Fitting a nanobody to the helical face of CsgE

A phenylalanine sits at one edge of this binding site, with an aspartate close by and a row of valines on a neighbouring helix. The target is CsgE, the curli production assembly/transport component from Alteromonadales, and the binder is a nanobody. All structures and outcomes here are computed from models of the interface, and none is measured.

Target sequence: MAQEIPISGLIIDSTISRQGHDFANQLSRFWQDIPNTFGKNVVVKEIILPQAGTQVDVIFDKKIIYRTNFGRRLLPLDEKVNQAVVRLVNAVAQTYAEEENPDLAGDEW

Starting nanobody: QVQLQESGGGLVQPGGSLRLSCAASGTISRIYLLGWYRQAPGKERELVASILNGGYIDYAESVEGRFTISRDNVKNTLYLQMNSLKPEDTAMYYCRDILRGSWGQGTQVTVSS

The two are predicted to dock like this:
């Protein structure tokens, strides 16, 4: 069949903190519902900054598509997850467009 | 396979309001990210507003405070309430299933000065 779908990728949780794990876990719930990721993985990476708290990067296809900090500020976790999901959906959609229309890669959104 | 159809466009004076609708042929609650785009003459298509199936909303800076996106999962319809319209809002407006790339046909909004 010419329409066989590639194997979907994984969420790689490289976080250490409870906040990082909670973020990665919630993001994973979204990712498992995505029908086709073209075998590309998501990496959630944590960097601890001594004066600014934890920085979390969401990396898709070797690019940081979302960055946030878990500091002393009371920014809701679910809002951060939603922001990351929007960025991931757009990144996956761009990949899908490039696979279907290589000549149009990078110019339609 | 969801088909999308926009409606509600028209001619309106500056400061006026319009409400755009995007009717889906299938269940929109399974569409992760729905959005409204617009394309003015001679310009590229740009995102205006998007809404996740969980309700999170993102707006372009140029329309924030004036436009409101919403979805009705029972009626399978996406809405864009446009208030305080300006001539620069003149464009063809499209709805989109952003993840799967599906587009509607477009509905014209014209704000005449």
């Amino acid at each position: 069949m010419a329409q066989e779908i590639p194997i979907s990728g994984l969420i790689i949780d490289s976080t250490i903190s409870r906040q990082g794990h909670d973020f990665a876990n919630q993001l994973s719930r979204f990712w498992q519902d995505i029908p086709n990721t073209f075998g590309k993985n998501v990496v959630v990476k944590e960097i601890i900054l001594p004066q600014a708290g934890t920085q979390v990067d969401v990396i898709f296809d070797k690019k940081i598509i979302y960055r946030t900090n878990f500091g002393r500020r009371l920014l809701p976790l679910d809002e951060k997850v939603n922001q990351a999901v929007v960025r991931l959906v757009n990144a996956v959609a761009q990949t899908y467009a490039e696979e279907e229309n290589p000549d149009l890669a990078g110019d339609e959104w | 396979q969801v088909q999308l159809q926009e409606s509600g466009g028209g001619l309106v004076q500056p400061g006026g309001s319009l409400r755009l609708s995007c009717a889906a042929s299938g269940t929109i609650s399974r569409i992760y990210l729905l959005g409204w785009y617009r394309q003015a003459p001679g310009k590229e298509r740009e995102l205006v507003a998007s809404i996740l199936n969980g309700g999170y909303i993102d707006y372009a800076e140029s329309v924030e405070g004036r436009f409101t996106i919403s979805r009705d999962n029972v009626k399978n319809t996406l809405y864009l309430q446009m208030n305080s319209l300006k001539p620069e809002d003149t464009a063809m407006y499209y709805c989109r299933d952003i993840l799967r790339g599906s587009w509607g046909q477009g509905t014209q909004v014209t704000v005449s000065s």

Numbering runs sequentially along each chain, without an antibody scheme. At the start, the binder's CDR1 loop lays Tyr32 against the target's Phe30, Asp33 and Ile34, and Leu33 against Val86 and Val89. From CDR2, Leu52 and Tyr56 cover the helix around Asn82 and Val86, while Leu99 of CDR3 reaches Pro35, Val89 and Val92. Every change is in the binder, and each trial is built on and compared with the best design so far.

The first trial is p.Leu52Ile + p.Asp58Asn. Leu52 rests on the target's Asn82, Val85 and Val86, while Asp58 has no lasting partner. The modelled interaction gets much weaker, and the variant finds no reliable binding position. Either the reshaped side chain or the lost charge could be responsible.

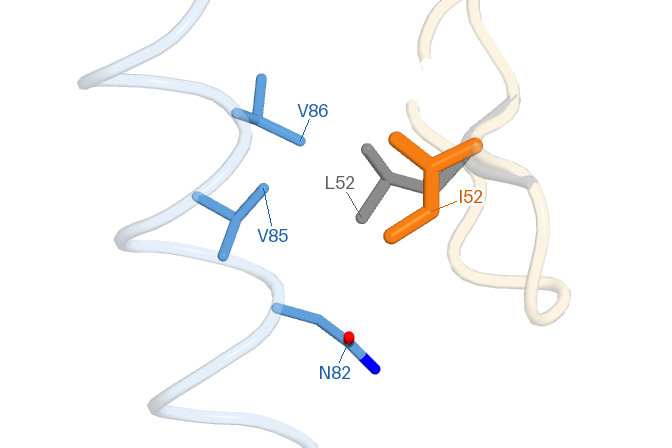
Position 52 in p.Leu52Ile, overlaid on the earlier pose, with the old side chain gray, the new one orange and the target's Asn82, Val85 and Val86 blue. These views use one predicted model apiece and draw its polar contacts as dashes; the text counts only contacts that most of the models share.

Next comes p.Leu52Ile alone, at the same contact with Asn82, Val85 and Val86. It is strongly disfavored by the calculation, again without a dependable pose, so this change suffices for the loss. Isoleucine branches right beside the backbone, which probably fits this helix less well than leucine's more distant fork.

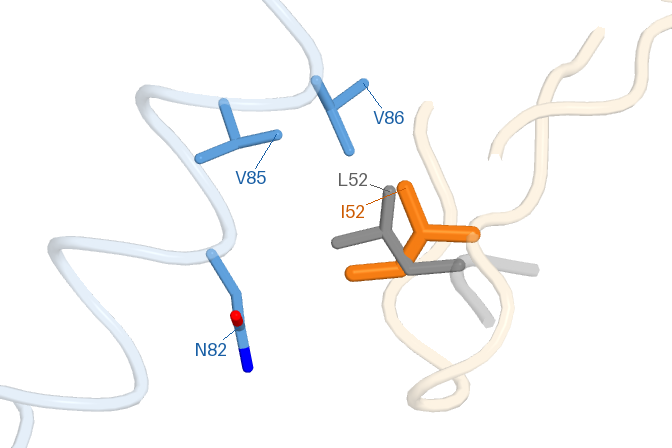
The p.Leu52Ile change beside the target's Asn82, Val85 and Val86.

With p.Tyr32Ile + p.Leu99Val, two contact residues shrink: Tyr32 lies on the target's Phe30, Asp33 and Ile34, and Leu99 on Pro35, Val89 and Val92. The pair underperforms in silico, and its placement is uncertain. Valine may be too short to reach Leu99's partners, though the two effects are not separated.

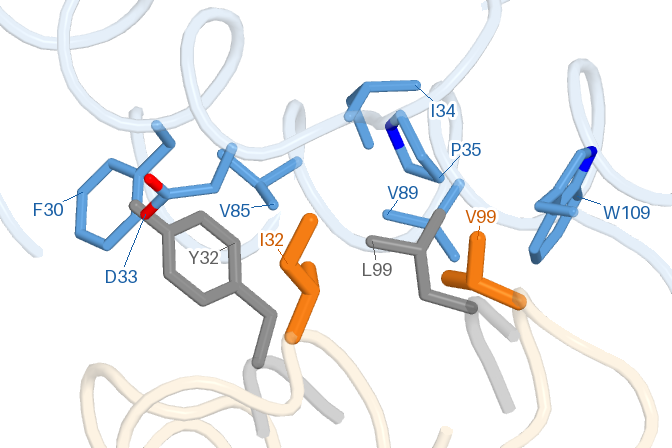
The p.Tyr32Ile + p.Leu99Val changes with target residues including Phe30, Ile34, Pro35 and Val89.

In p.Arg100Tyr, a ring replaces a CDR3 arginine that only grazes the target's Tyr96. The modelled interaction gets weaker and no convincing pose emerges. So marginal a contact does not explain the loss.

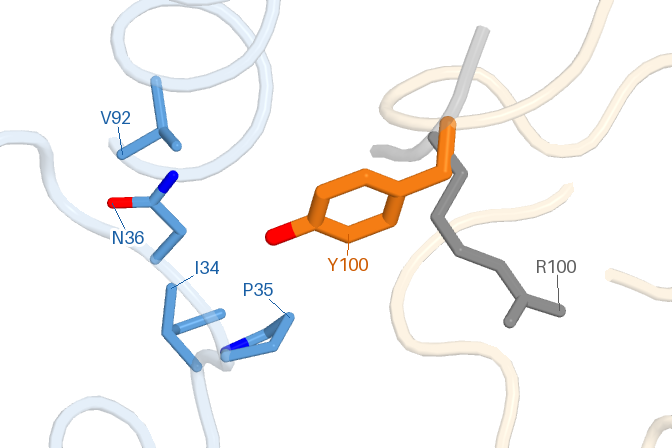
The p.Arg100Tyr variant, overlaid on the earlier pose, near the target's Ile34, Pro35, Asn36 and Val92.

The change p.Tyr32Phe removes the hydroxyl from the ring that meets the target's Phe30, Asp33 and Ile34. Predicted binding is about the same. Phe32 keeps Asp33 and Ile34 but leaves Phe30, suggesting that the hydroxyl adds little. The starting design stays in place.

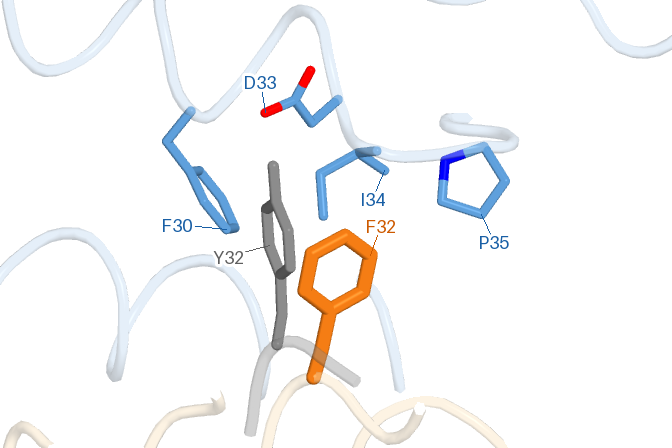
The p.Tyr32Phe change beside the target's Phe30, Asp33, Ile34 and Pro35.

The trial p.Asn53Phe + p.Gly54Asn alters two CDR2 residues with no regular hold on the target. The calculation favors it, and it becomes the best design so far. Phe53 settles against the target's Phe30, Asn54 hydrogen-bonds to Asn82, and the binder's Tyr56 gains a contact with Gln83. Pairing ring with ring buries nonpolar surface, and two amides can exchange hydrogen bonds, so either change could contribute.

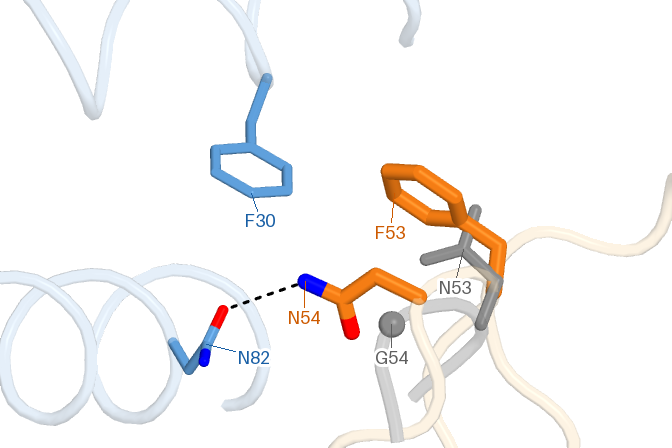
The p.Asn53Phe + p.Gly54Asn changes with the target's Phe30 and Asn82.

On this new background, p.Leu33Ile + p.Asn54Ala changes the leucine on the target's Val86 and Val89 and the asparagine bonded to Asn82. The modelled interaction gets far weaker, with no trustworthy pose. Alanine cannot make a side-chain hydrogen bond, and isoleucine may sit awkwardly on the valines. The starting design docked without that bond, which casts some suspicion on Ile33.

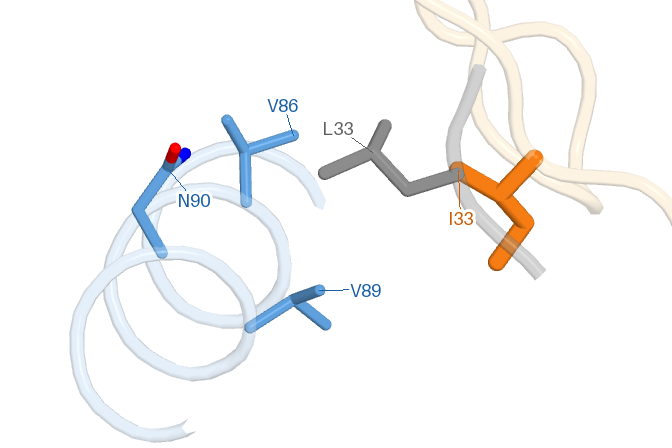
The p.Leu33Ile change, overlaid on the earlier pose, facing the target's Val86, Val89 and Asn90.

Then comes p.Tyr32Glu + p.Ile98Leu. Tyr32 now hydrogen-bonds to the backbone of the target's Phe30 and touches Asp33, Ile34 and Val89, while Ile98 leans on Asn90. The variant underperforms badly in silico and cannot be placed reliably. Repulsion between Glu32 and the target's Asp33 is plausible, although the altered shape at 98 may also matter.

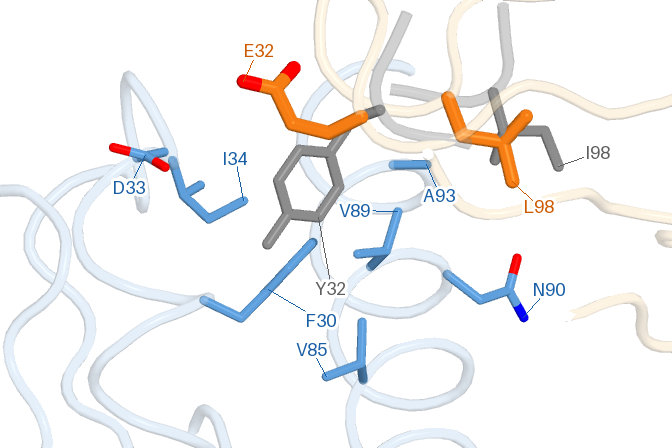
The p.Tyr32Glu + p.Ile98Leu changes among target residues including Phe30, Asp33, Val89 and Asn90.

The trial p.Tyr32Asp + p.Leu99His changes that same tyrosine along with Leu99, which here spans the target's Ile34, Pro35, Val89, Val92 and Tyr96. It is disfavored by the calculation. The binder shifts, Asp32 finds no consistent partner, and His99 keeps only Pro35. Leu52 picks up the target's Asn82 and Ile98 its Val89, but Tyr56 loses Gln83. Both replacements are probably too polar for this largely hydrophobic patch.

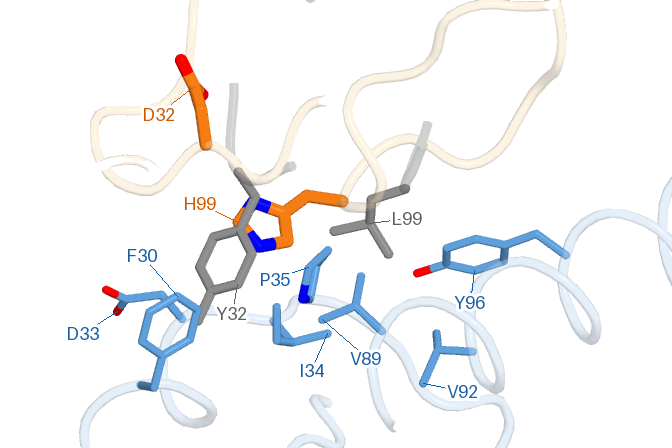
The p.Tyr32Asp + p.Leu99His changes with target residues including Asp33, Pro35, Val89 and Val92.

In p.Tyr32Val + p.Tyr56Glu, both contact tyrosines are replaced: one by the target's Phe30 and Asp33, the other across Glu79, Asn82, Gln83 and Val86. The modelled interaction weakens sharply, leaving no settled pose. Glu56 gives up a broad ring and brings negative charge toward Glu79, a likely cost, though Val32 may share the blame.

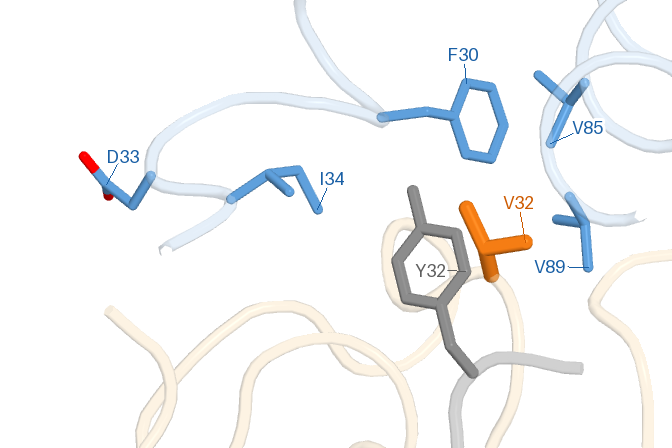
The p.Tyr32Val change near the target's Phe30, Asp33, Ile34, Val85 and Val89.

The change p.Asp58Glu adds one carbon to a side chain that just brushes the target's Val86. It outperforms the best design so far in silico and is carried forward. Glu58 forms a salt bridge with the target's Arg87. The charge is unchanged, so the gain most likely comes from reach.

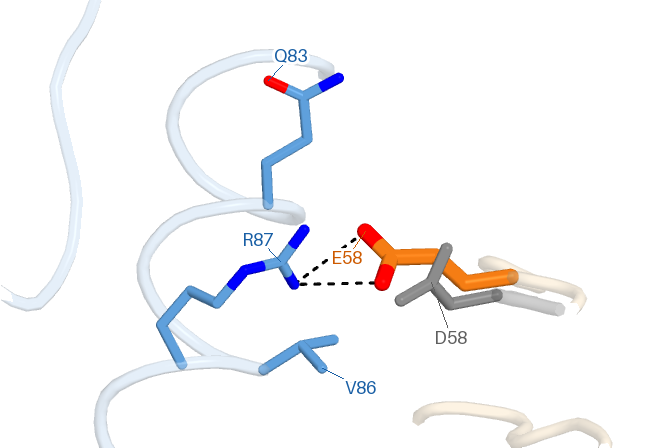
The p.Asp58Glu change beside the target's Gln83, Val86 and Arg87.

Next, p.Leu52Phe + p.Leu99Glu replaces the leucine on the target's Asn82 and Val85 and the one on Val89 and Val92. The calculation strongly disfavors it. Phe52 meets Phe30 and Val85, but the binder's Phe53 loses Phe30, and Glu99 only skims Pro35, Val89 and Ala93. The two binder rings may compete, and a carboxylate is a poor match for valines.

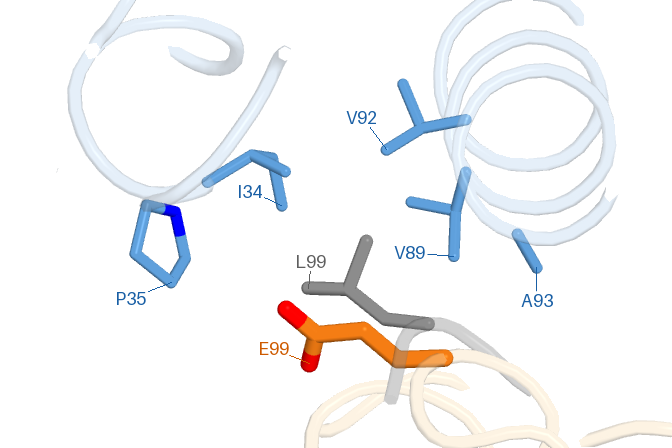
The p.Leu99Glu change facing the target's Ile34, Pro35, Val89, Val92 and Ala93.

With p.Leu52Met + p.Arg100Leu, the changes fall on that contact with Asn82 and Val85 and on an arginine lightly touching the target's Pro35 and Tyr96. The modelled interaction is essentially unchanged, and neither is kept. Met52 retains both partners and adds Phe30, while Leu100 stays peripheral. Flexible, unbranched methionine seems to adapt where isoleucine does not.

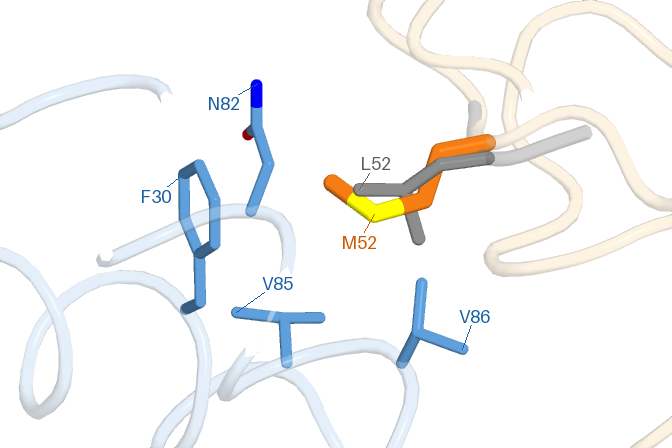
The p.Leu52Met change with the target's Phe30, Asn82, Val85 and Val86.

The change p.Tyr32Lys replaces a ring that currently touches the target's Phe30, Asp33 and Ile34 and hydrogen-bonds to the Asp33 backbone. In silico it is about level, so tyrosine stays. Lys32 lies against Asp33 and forms a salt bridge with it, perhaps making up for the lost ring contacts.

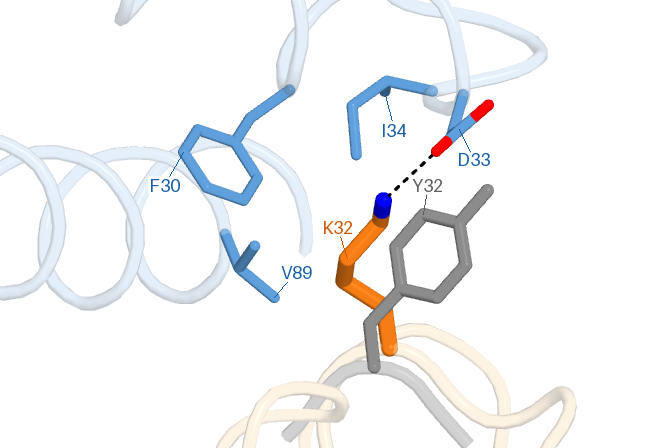
The p.Tyr32Lys change beside the target's Phe30, Asp33, Ile34 and Val89.

The trial p.Tyr32Ile + p.Leu34Trp changes the same tyrosine and a leucine with no sustained target contact. The modelled interaction gets stronger, and both changes are kept. Ile32 nestles against the target's Phe30, while Trp34 stays off the interface. The binder's Arg30 now forms a salt bridge with Asp33, which Phe53 also touches. The smaller Ile32 may make room, or Trp34 may reshape the loop from behind. Ile32 underperformed alongside Val99 earlier, so context evidently matters.

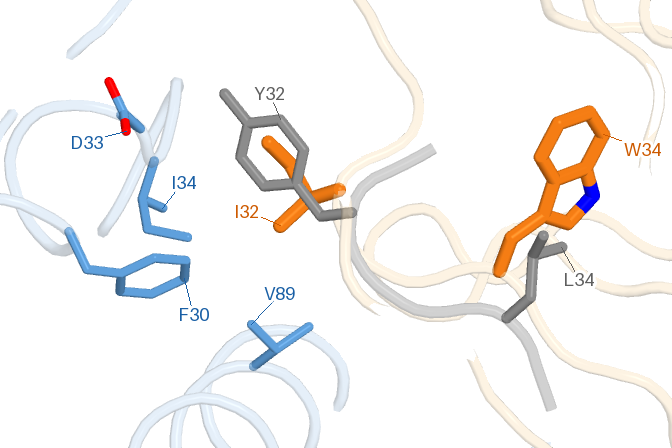
The p.Tyr32Ile + p.Leu34Trp changes with the target's Phe30, Asp33, Ile34 and Val89.

In p.Asn54Trp + p.Glu58His, Asn54 starts out bonded to the target's Asn82, and Glu58 lies on Val86 while pairing with Arg87. The variant underperforms in silico. Trp54 still hydrogen-bonds to Asn82 and adds Phe30 and Val85, but His58 holds nothing steadily. The binder's Phe53 loses Phe30 and Asp33, Tyr56 trades Gln83 for a hydrogen bond to Glu79, and Leu52 regains Asn82. The missing salt bridge and crowding of Phe53 probably outweigh the additions.

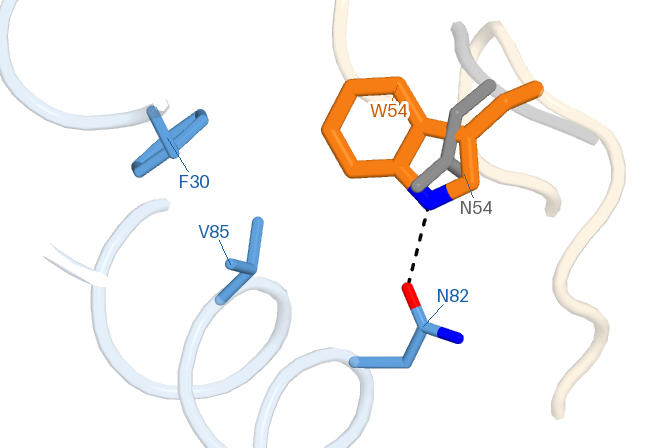
The p.Asn54Trp change near the target's Phe30, Asn82 and Val85.

The trial p.Glu58Trp + p.Arg100Tyr replaces that partner of the target's Arg87 and the arginine at the fringe of Tyr96. The modelled interaction gets much weaker. Trp58 hardly meets Val86, Tyr100 rests on Pro35, and the binder's Phe53 loses Asp33. Losing the salt bridge is a likely cost, and Tyr100 was already disfavored on its own.

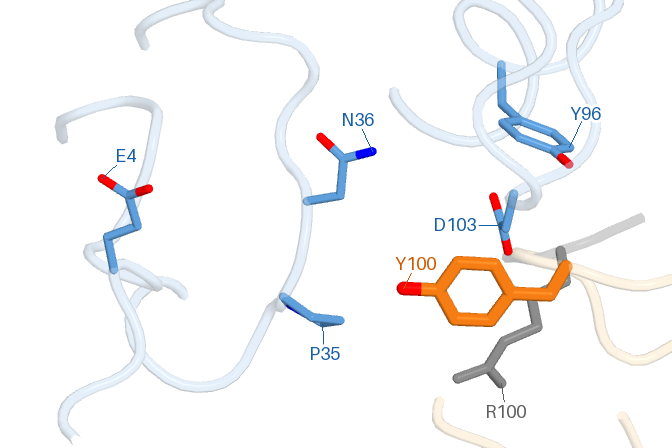
The p.Arg100Tyr change with target residues including Pro35, Asn36 and Tyr96.

The best design overall carries p.Tyr32Ile + p.Leu34Trp + p.Asn53Phe + p.Gly54Asn + p.Asp58Glu. Its predicted interaction is far stronger than the starting one, and its interface is modelled with confidence.

Final nanobody: QVQLQESGGGLVQPGGSLRLSCAASGTISRIILWGWYRQAPGKERELVASILFNGYIEYAESVEGRFTISRDNVKNTLYLQMNSLKPEDTAMYYCRDILRGSWGQGTQVTVSS

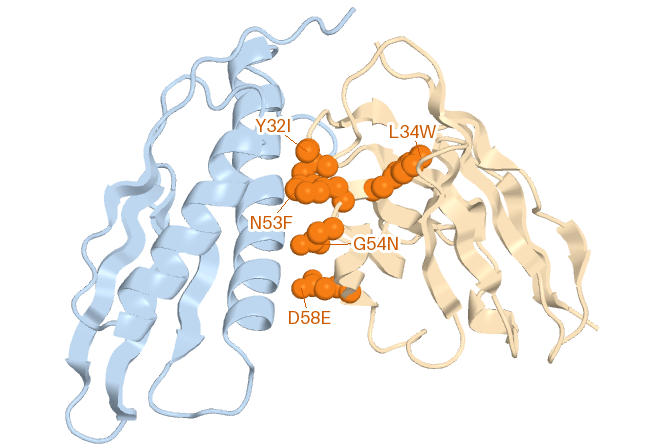
The whole final complex, with the target pale blue, the binder pale orange and the side chains that differ from the start as orange spheres.

For this target, the predictions favor a hydrophobic centre with matched polar groups around it. The binder's leucines at 33, 52 and 99 cover the target's Val85, Val86, Val89 and Val92, with methionine apparently tolerated at 52. Phe53 and Ile32 meet the target's Phe30, though position 32 also accepts tyrosine, phenylalanine or lysine. Tyr56 lays a broad ring across Asn82, Gln83 and Val86. At the rim, the binder's Asn54 hydrogen-bonds to Asn82, Arg30 pairs with Asp33, and Glu58 supplies an acid long enough to reach Arg87.

The predictions disfavor isoleucine at 52 and tyrosine at 100, each tested alone. Paired changes give less certain warnings against acids at 32 or 56, isoleucine at 33, short or polar side chains at 99, giving up the acid at 58, and large rings at 52 or 54 that may crowd Phe53 away from the target's Phe30.